# Reviewing a minibinder against a barstar domain protein

This site asks a binder to cover nonpolar surface while accommodating the acidic side chains around it. A glycine-rich strand offers little to grip, and a nearby helix mixes leucine and tyrosine with carboxylates that are costly to bury. The target is a barstar (barnase inhibitor) domain-containing protein from Gammaproteobacteria.

Target sequence: MDVTFFTEVDDNAFKSSDDIPDDSILGGGRFTKDNISELLECFKSGSSAQTDNLWLLSVNFSETLSIIDDEKIKIIAEHWSQESSWGNTDVNAVDLANHLLELKYSYSNSSKRIWVFFE

Starting minibinder, 68 residues: SAERAREARFLKRFKAALYVYALRNYGDYPDAQDLIAEFHAALEASDDPDELFRVRDRVIAYMTENPR

Structure prediction before any mutation:
């Protein structure tokens, strides 16, 4: 699925990622819902689904992302790459780390909640 | 292919916030300026998702090696 991470906006009635304001977008990529659920577990975090395709991430995820250092992100990416949701897919932990570092740097100086949209 | 071009357009939206961060925090570093310019040019013109990932990865590597 195409997955978009973004900071909260005033109106979240989305039909596609095109409806998400560009200045709220943090990053994303091609992941499954199970991939993202395992990522949240690696952050000791969770989500609350507004719909099946629109998740509000826990405050803990945002708080952790704000203070976590780059080396810890790399450790989380290695752990995430070993989770079962990848199945037989050859996943690169360095690539996952770069996705997470992108989120960390993009979220810099934000205090807003983080949402995930699947499409 | 059309699928790869769509992927590149999609990735450009994600990379824009990263570009702003890199420019704001490293834009005055002489050894980063060409790399940041290359990233901006790729975001503006590239239809190759592999190029976009390679430049993103180089920017991220620079920032992790030169923490603020």

The binder's first helix crosses the target's strand at G27 and G28, reaching D18 and D22 on one side and Y105 on the other. Its third helix lies against the target helix bearing D95, N98, L101 and E102.

All structures and binding effects here come from computation, not experiment. Each variant is made from the best design so far, called the reference, and compared with it.

## 1. K15E and I60M

K15E with I60M gives a large predicted loss. Binder K15 forms a salt bridge with target E102, whereas glutamate brings a like charge and hardly reaches it. Binder M60 keeps target L101 and E102 but trades N98 for Y105. Charge repulsion may contribute, though neither mutation is tested alone.

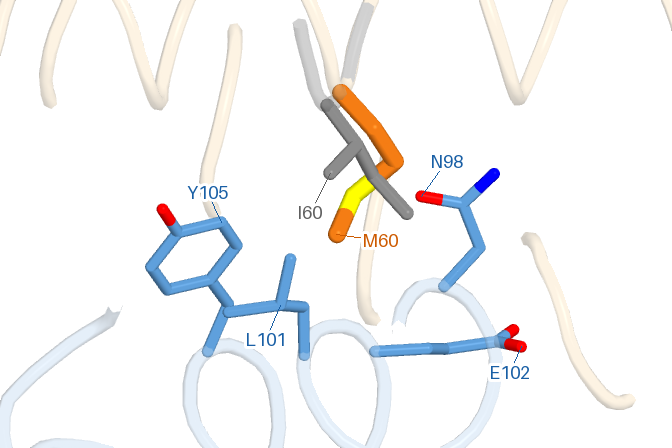
I60M beside target N98, L101, E102 and Y105, with the old side chain gray, the new one orange and target residues blue. Here and below, any dashes link polar atoms that lie close in one sampled model; the text follows the consensus of the predictions, so the two can differ.

## 2. F10Y and D57A

The F10Y and D57A variant comes out behind in the prediction. The tyrosine keeps the contact with target D2 and adds hydrogen bonds to T4 and the V3 backbone. The alanine removes a like charge near target D95, but also a hydrogen bond to N98. Added hydrogen bonds do not guarantee a gain.

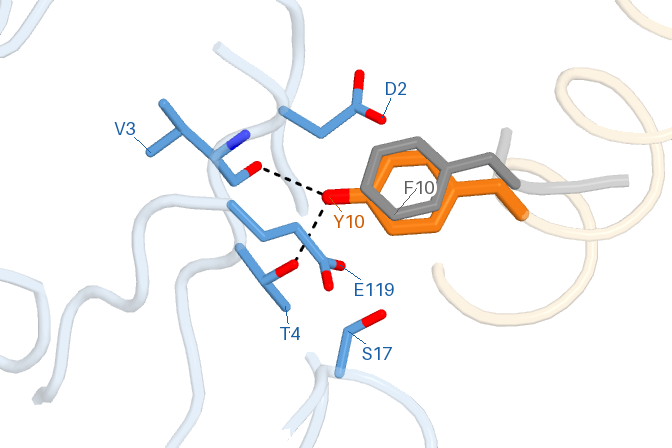
F10Y with target D2, V3 and T4.

## 3. R56L and D57N

A large predicted loss follows R56L and D57N, and the binder cannot be placed reliably. In the reference, binder R56 forms salt bridges with target D95 and E102 and a hydrogen bond with H99, while binder D57 bonds to target N98. Leucine cannot supply the arginine's polar interactions, a plausible cause.

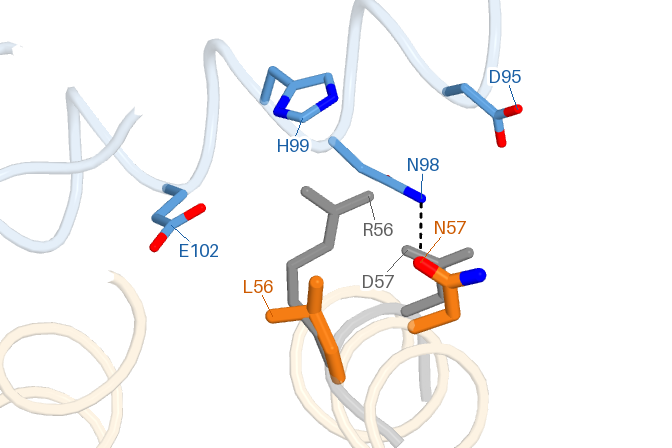
R56L and D57N with target D95, N98, H99 and E102.

## 4. K15M and T64N

Together, K15M and T64N bring a predicted loss. Methionine gives up the salt bridge to target E102. Asparagine replaces threonine's packing against target D70 and L101 with hydrogen bonds to D70 and K74, which may not repay the cost of shedding water.

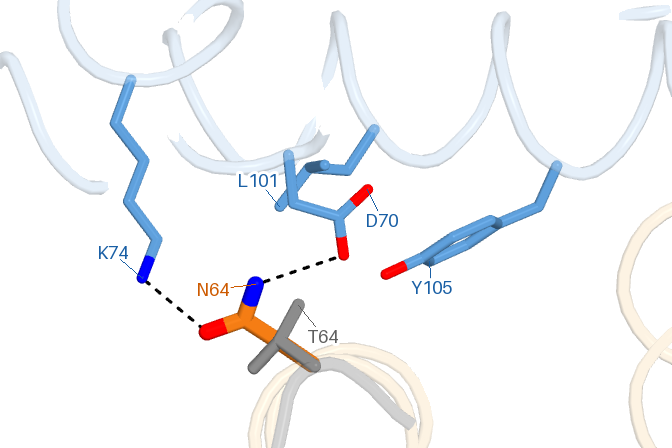
T64N among target D70, K74, L101 and Y105.

## 5. A17T and T64N

Pairing A17T with T64N also falls behind in the prediction. Binder T17 still rests against target S106 and adds a hydrogen bond to the I25 backbone. Binder N64 again bonds to target D70 and K74, with a backbone hydrogen bond to Y105 as well. The shared asparagine is a suspect, without being isolated.

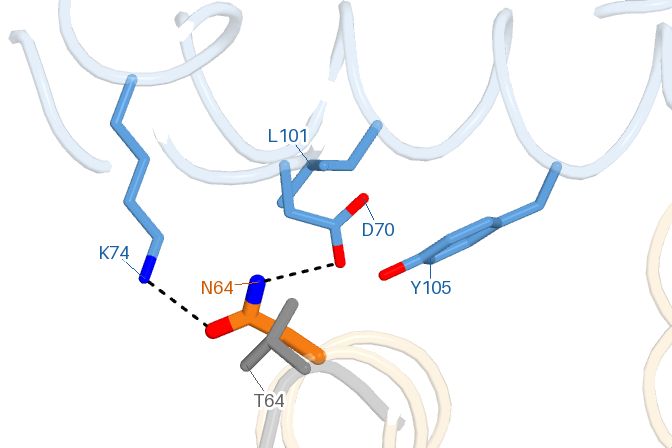
T64N facing target D70, K74, L101 and Y105.

## 6. R56K and M63L

R56K plus M63L yields a predicted loss. Leucine preserves methionine's contact with target Y105, but lysine only grazes target N98 and E102, losing the arginine's salt bridges. Elsewhere, binder R13 loses its bridge to target D18. Positive charge alone seems insufficient at position 56, perhaps because lysine lacks arginine's reach and broad hydrogen-bonding head.

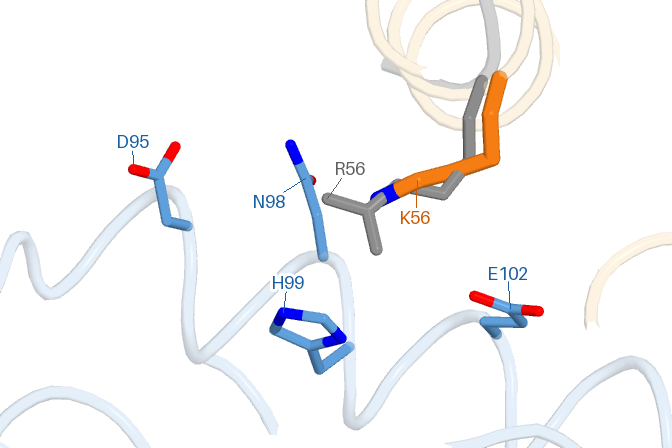
R56K near target D95, N98, H99 and E102.

## 7. Y21R and I60T

With Y21R and I60T, the design comes out far behind in the prediction. No dependable binding arrangement emerges. The reference sets binder Y21 against target Y105 and S108, and binder I60 against target N98, L101 and E102. Making both side chains more polar probably undermines this packing.

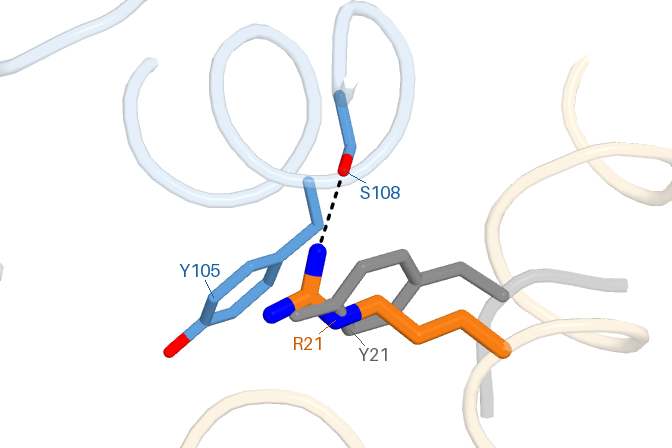
Y21R with target Y105 and S108.

## 8. F14P and D57T

F14P and D57T produce a predicted loss. Phenylalanine covers target T4, I25, G27 and G28, while proline retains only I25 and G27 and may distort the binder's helix. Threonine also gives up the aspartate's hydrogen bond to target N98, so either mutation could be responsible.

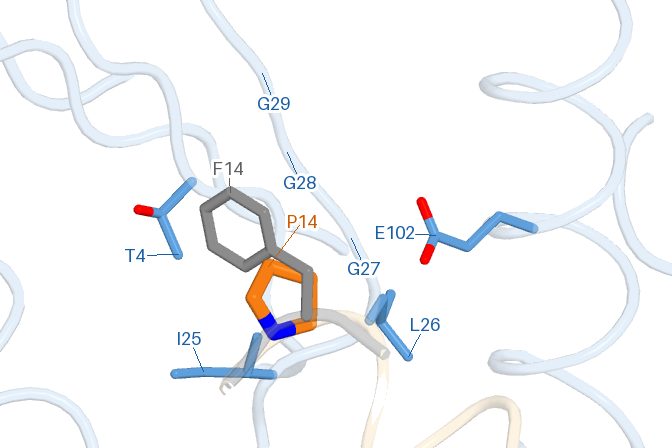
F14P beside target T4, I25, G27 and G28.

## 9. F14H and T64V

F14H and T64V produce a large predicted gain, and both carry forward in the new reference. Histidine keeps a flat ring against target T4, G27 and G28, losing I25 but adding a hydrogen bond to T4. Valine only brushes target D70, K74, L101 and Y105, with less packing than threonine had. Binder L18 gains a backbone hydrogen bond with target S106. The new bonds may help, but the contacts do not fully explain so large a change.

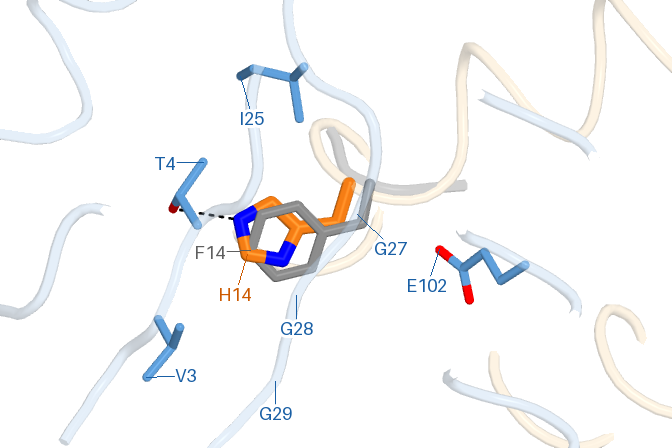
F14H beside target T4, I25, G27 and G28.

## 10. F10H and R13L

Against this reference, F10H with R13L is a predicted loss. Binder R13 bridges to target D18 and D22, bonds to the S17 and I20 backbones and lies against I25; leucine merely touches D22. Binder H10 also loosens the contact with target D2. Dismantling the arginine network is the likelier cost.

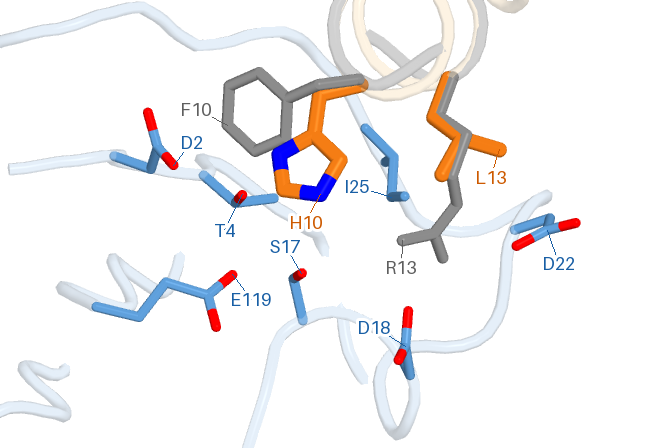
R13L and F10H with target D2, S17, D18, D22 and I25.

## 11. R13K and Y21K

The prediction puts R13K with Y21K far behind. Binder K13 keeps the bridge to target D22 and the bond to the I20 backbone, but loses those to D18 and S17. Binder K21 bonds to target S108 and abandons Y105. Binder L18 also loses target Y105 and S106, suggesting that the disturbance spreads along the helix.

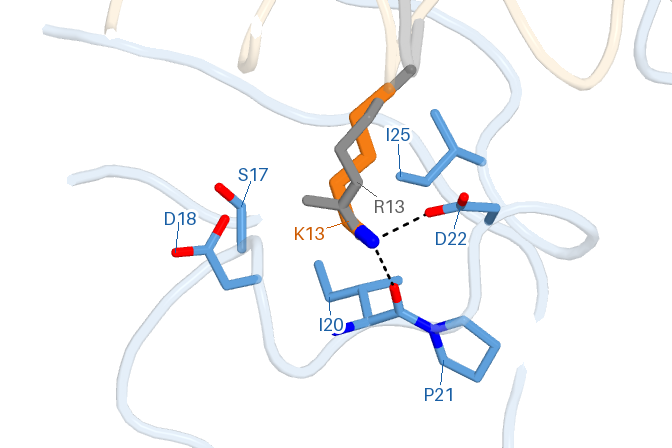
R13K among target S17, D18, I20 and D22.

## 12. Y21L and R56D

Combining Y21L and R56D causes a large predicted loss, leaving the binder's placement uncertain. Leucine removes the ring that meets target Y105 and S108. Aspartate puts negative charge where arginine paired with target D95 and E102, so repulsion is a reasonable inference.

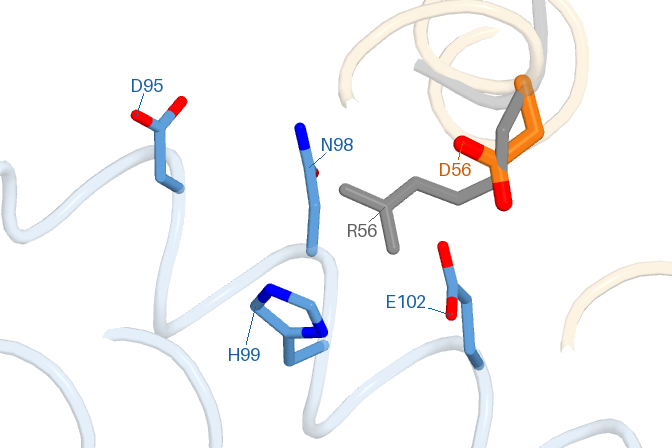
R56D near target D95, N98, H99 and E102.

## 13. R13P and L18Y

R13P with L18Y lands far behind in the prediction, with no trustworthy model of the complex. Proline cannot reproduce arginine's salt bridges to target D18 and D22, and it tends to break helices. Tyrosine may be too bulky where binder L18 fits against target E102 and Y105.

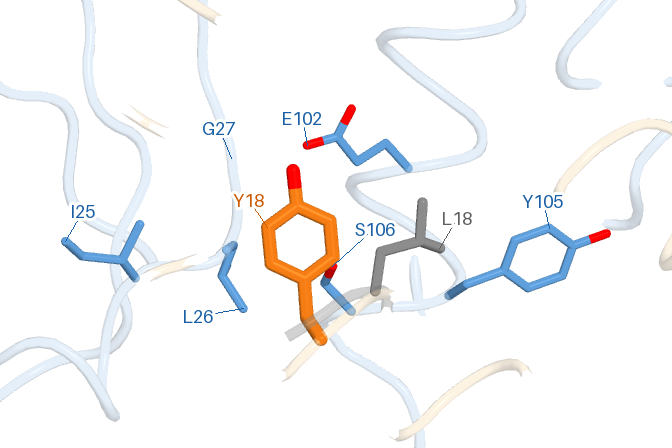
L18Y, overlaid on the reference pose, with target I25, E102, Y105 and S106.

## 14. R13A and L18H

The predicted loss from R13A and L18H is large, and the bound position is again unresolved. Alanine suits a helix, so a loss this large does not require proline. Removing arginine's bridges to target D18 and D22 while placing a polar ring near E102 and Y105 may weaken both patches.

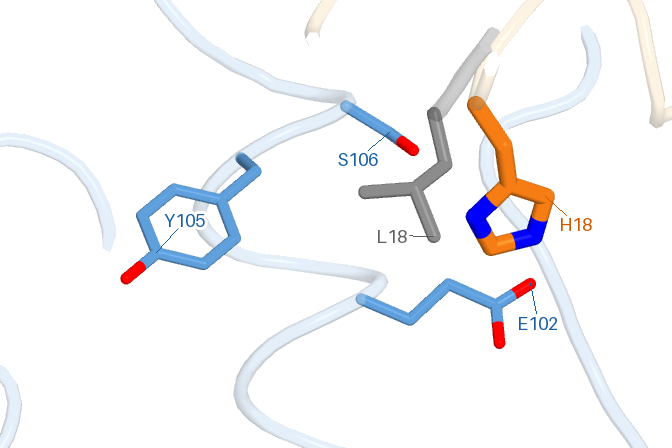
L18H, overlaid on the reference pose, with target E102, Y105 and S106.

## 15. H14M and K15F

H14M with K15F comes out ahead in the prediction and becomes the reference, retaining T64V. Methionine gives up the hydrogen bond to target T4 but packs against T4, I25, G27 and G28. Phenylalanine replaces the salt bridge to target E102 with packing against that residue. Neither polar interaction is therefore essential, and broader nonpolar coverage may explain the gain. Binder R6 now sits near the like charge of target R30.

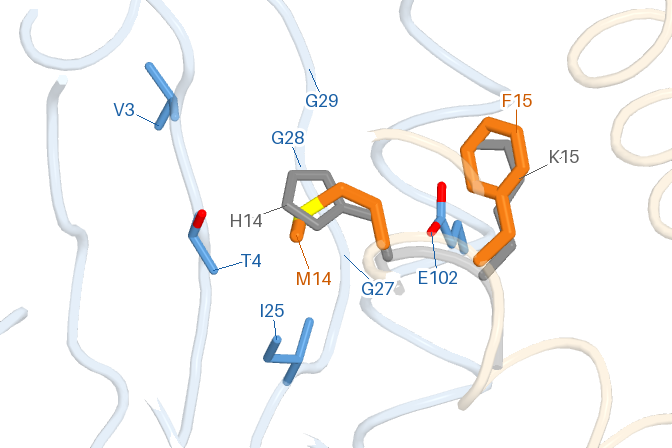
H14M and K15F with target T4, I25, G27, G28 and E102.

## 16. Y21L and I60N

Y21L and I60N lead to a large predicted loss. Leucine keeps target Y105 but loses S108. Asparagine hydrogen-bonds to target N98 and still touches L101, but drops isoleucine's contact with E102. Binder L18 also loses its backbone bond with target S106. The new polar contacts seem a poor exchange for the original packing.

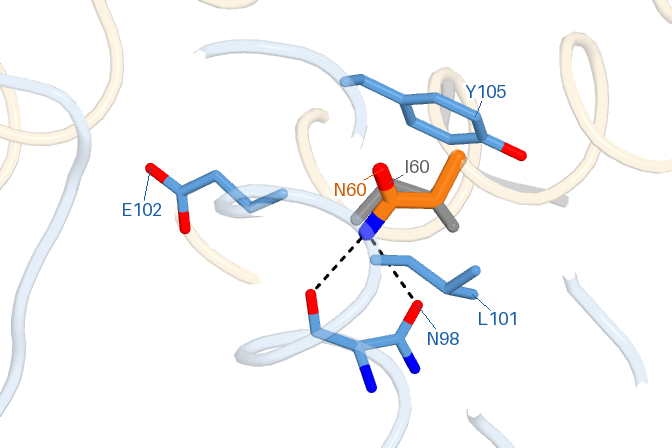
I60N against target N98, L101, E102 and Y105.

## 17. R6E and M14L

R6E with M14L leaves the prediction essentially level, and the reference stays. Glutamate makes no lasting contact, removing both arginine's salt bridge to target D2 and its proximity to R30. Leucine covers target G27 and G28 but loses T4 and I25. These effects may be small or may cancel.

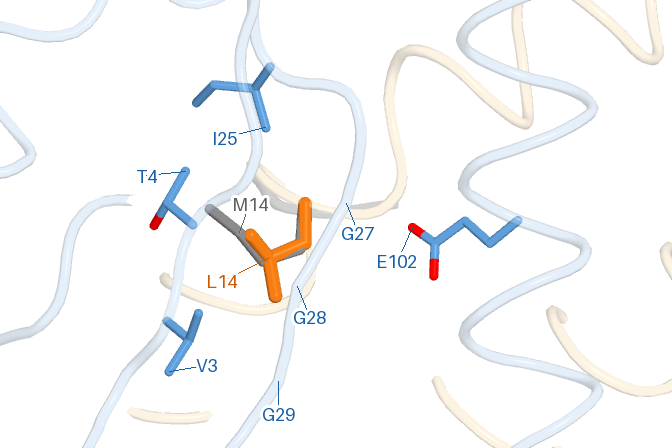
M14L beside target T4, I25, G27 and G28.

## 18. Y21H and I60L

The Y21H and I60L variant roughly ties in the prediction and is not carried forward. Histidine loses target S108 but keeps a ring against Y105 and bonds to its backbone. Leucine holds target N98 and L101 while trading E102 for Y105. Preserving a ring and a branched hydrocarbon may be why this pair is tolerated.

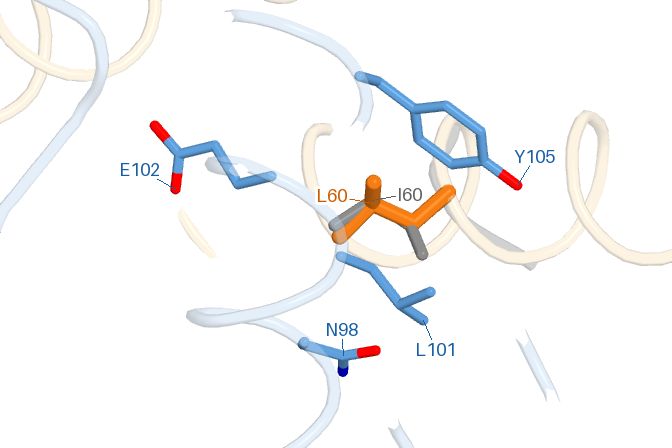
I60L against target N98, L101, E102 and Y105.

## 19. F53M and R56M

F53M with R56M comes out behind in the prediction. Binder M53 meets target H99 as phenylalanine did. Binder M56 keeps target N98 but loses the salt bridge to E102, and binder I60 also slips off that glutamate. The missing bridge is the most evident explanation, consistent with the other replacements of R56.

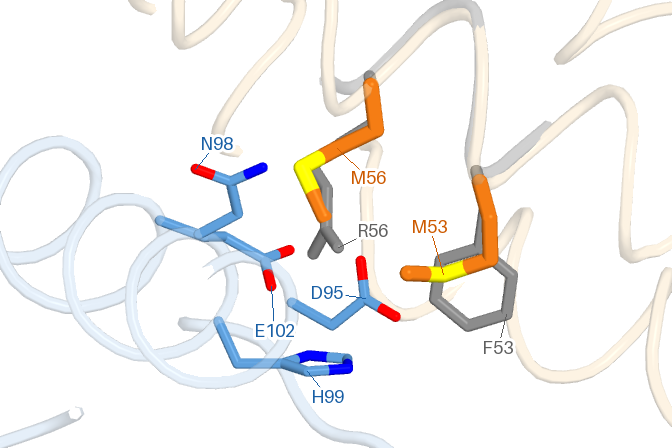
R56M and F53M with target D95, N98, H99 and E102.

## The resulting design and what the target favors

The best design is variant 15, which carries F14M, K15F and T64V relative to the start. It shows a large predicted gain overall, and its interface is modelled with confidence.

Final sequence: SAERAREARFLKRMFAALYVYALRNYGDYPDAQDLIAEFHAALEASDDPDELFRVRDRVIAYMVENPR

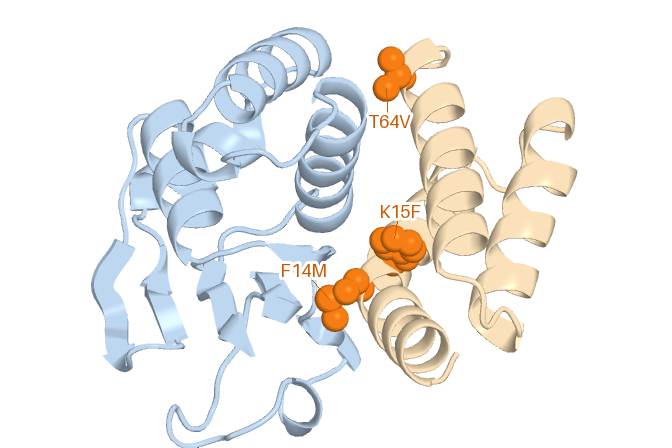
The final complex, with the target pale blue, the binder pale orange and side chains that differ from the start as orange spheres.

Because mutations come in pairs, preferences at single positions remain inferences. The predictions favor arginine at binder position 13, facing target D18 and D22, and at binder position 56, facing target E102. Every variant replacing either falls behind, even with lysine.

Between these anchors, they favor close packing. Along the target helix from N98 to Y105, the binder does best with leucine at 18, a ring such as tyrosine or histidine at 21, and isoleucine or leucine at 60. Binder position 14, over the target's glycines, accepts several shapes, with methionine alongside F15 in the best design. Valine at 64 accompanies a large gain despite little contact, and binder D57 is worth keeping for its bond to target N98.

The predictions discourage proline in the first helix, acidic residues at binder positions 15 and 56, polar side chains at 18 and 60, and asparagine at 64. In general, they do not reward extra hydrogen bonds that come at the expense of the arginine networks or the packing around target Y105.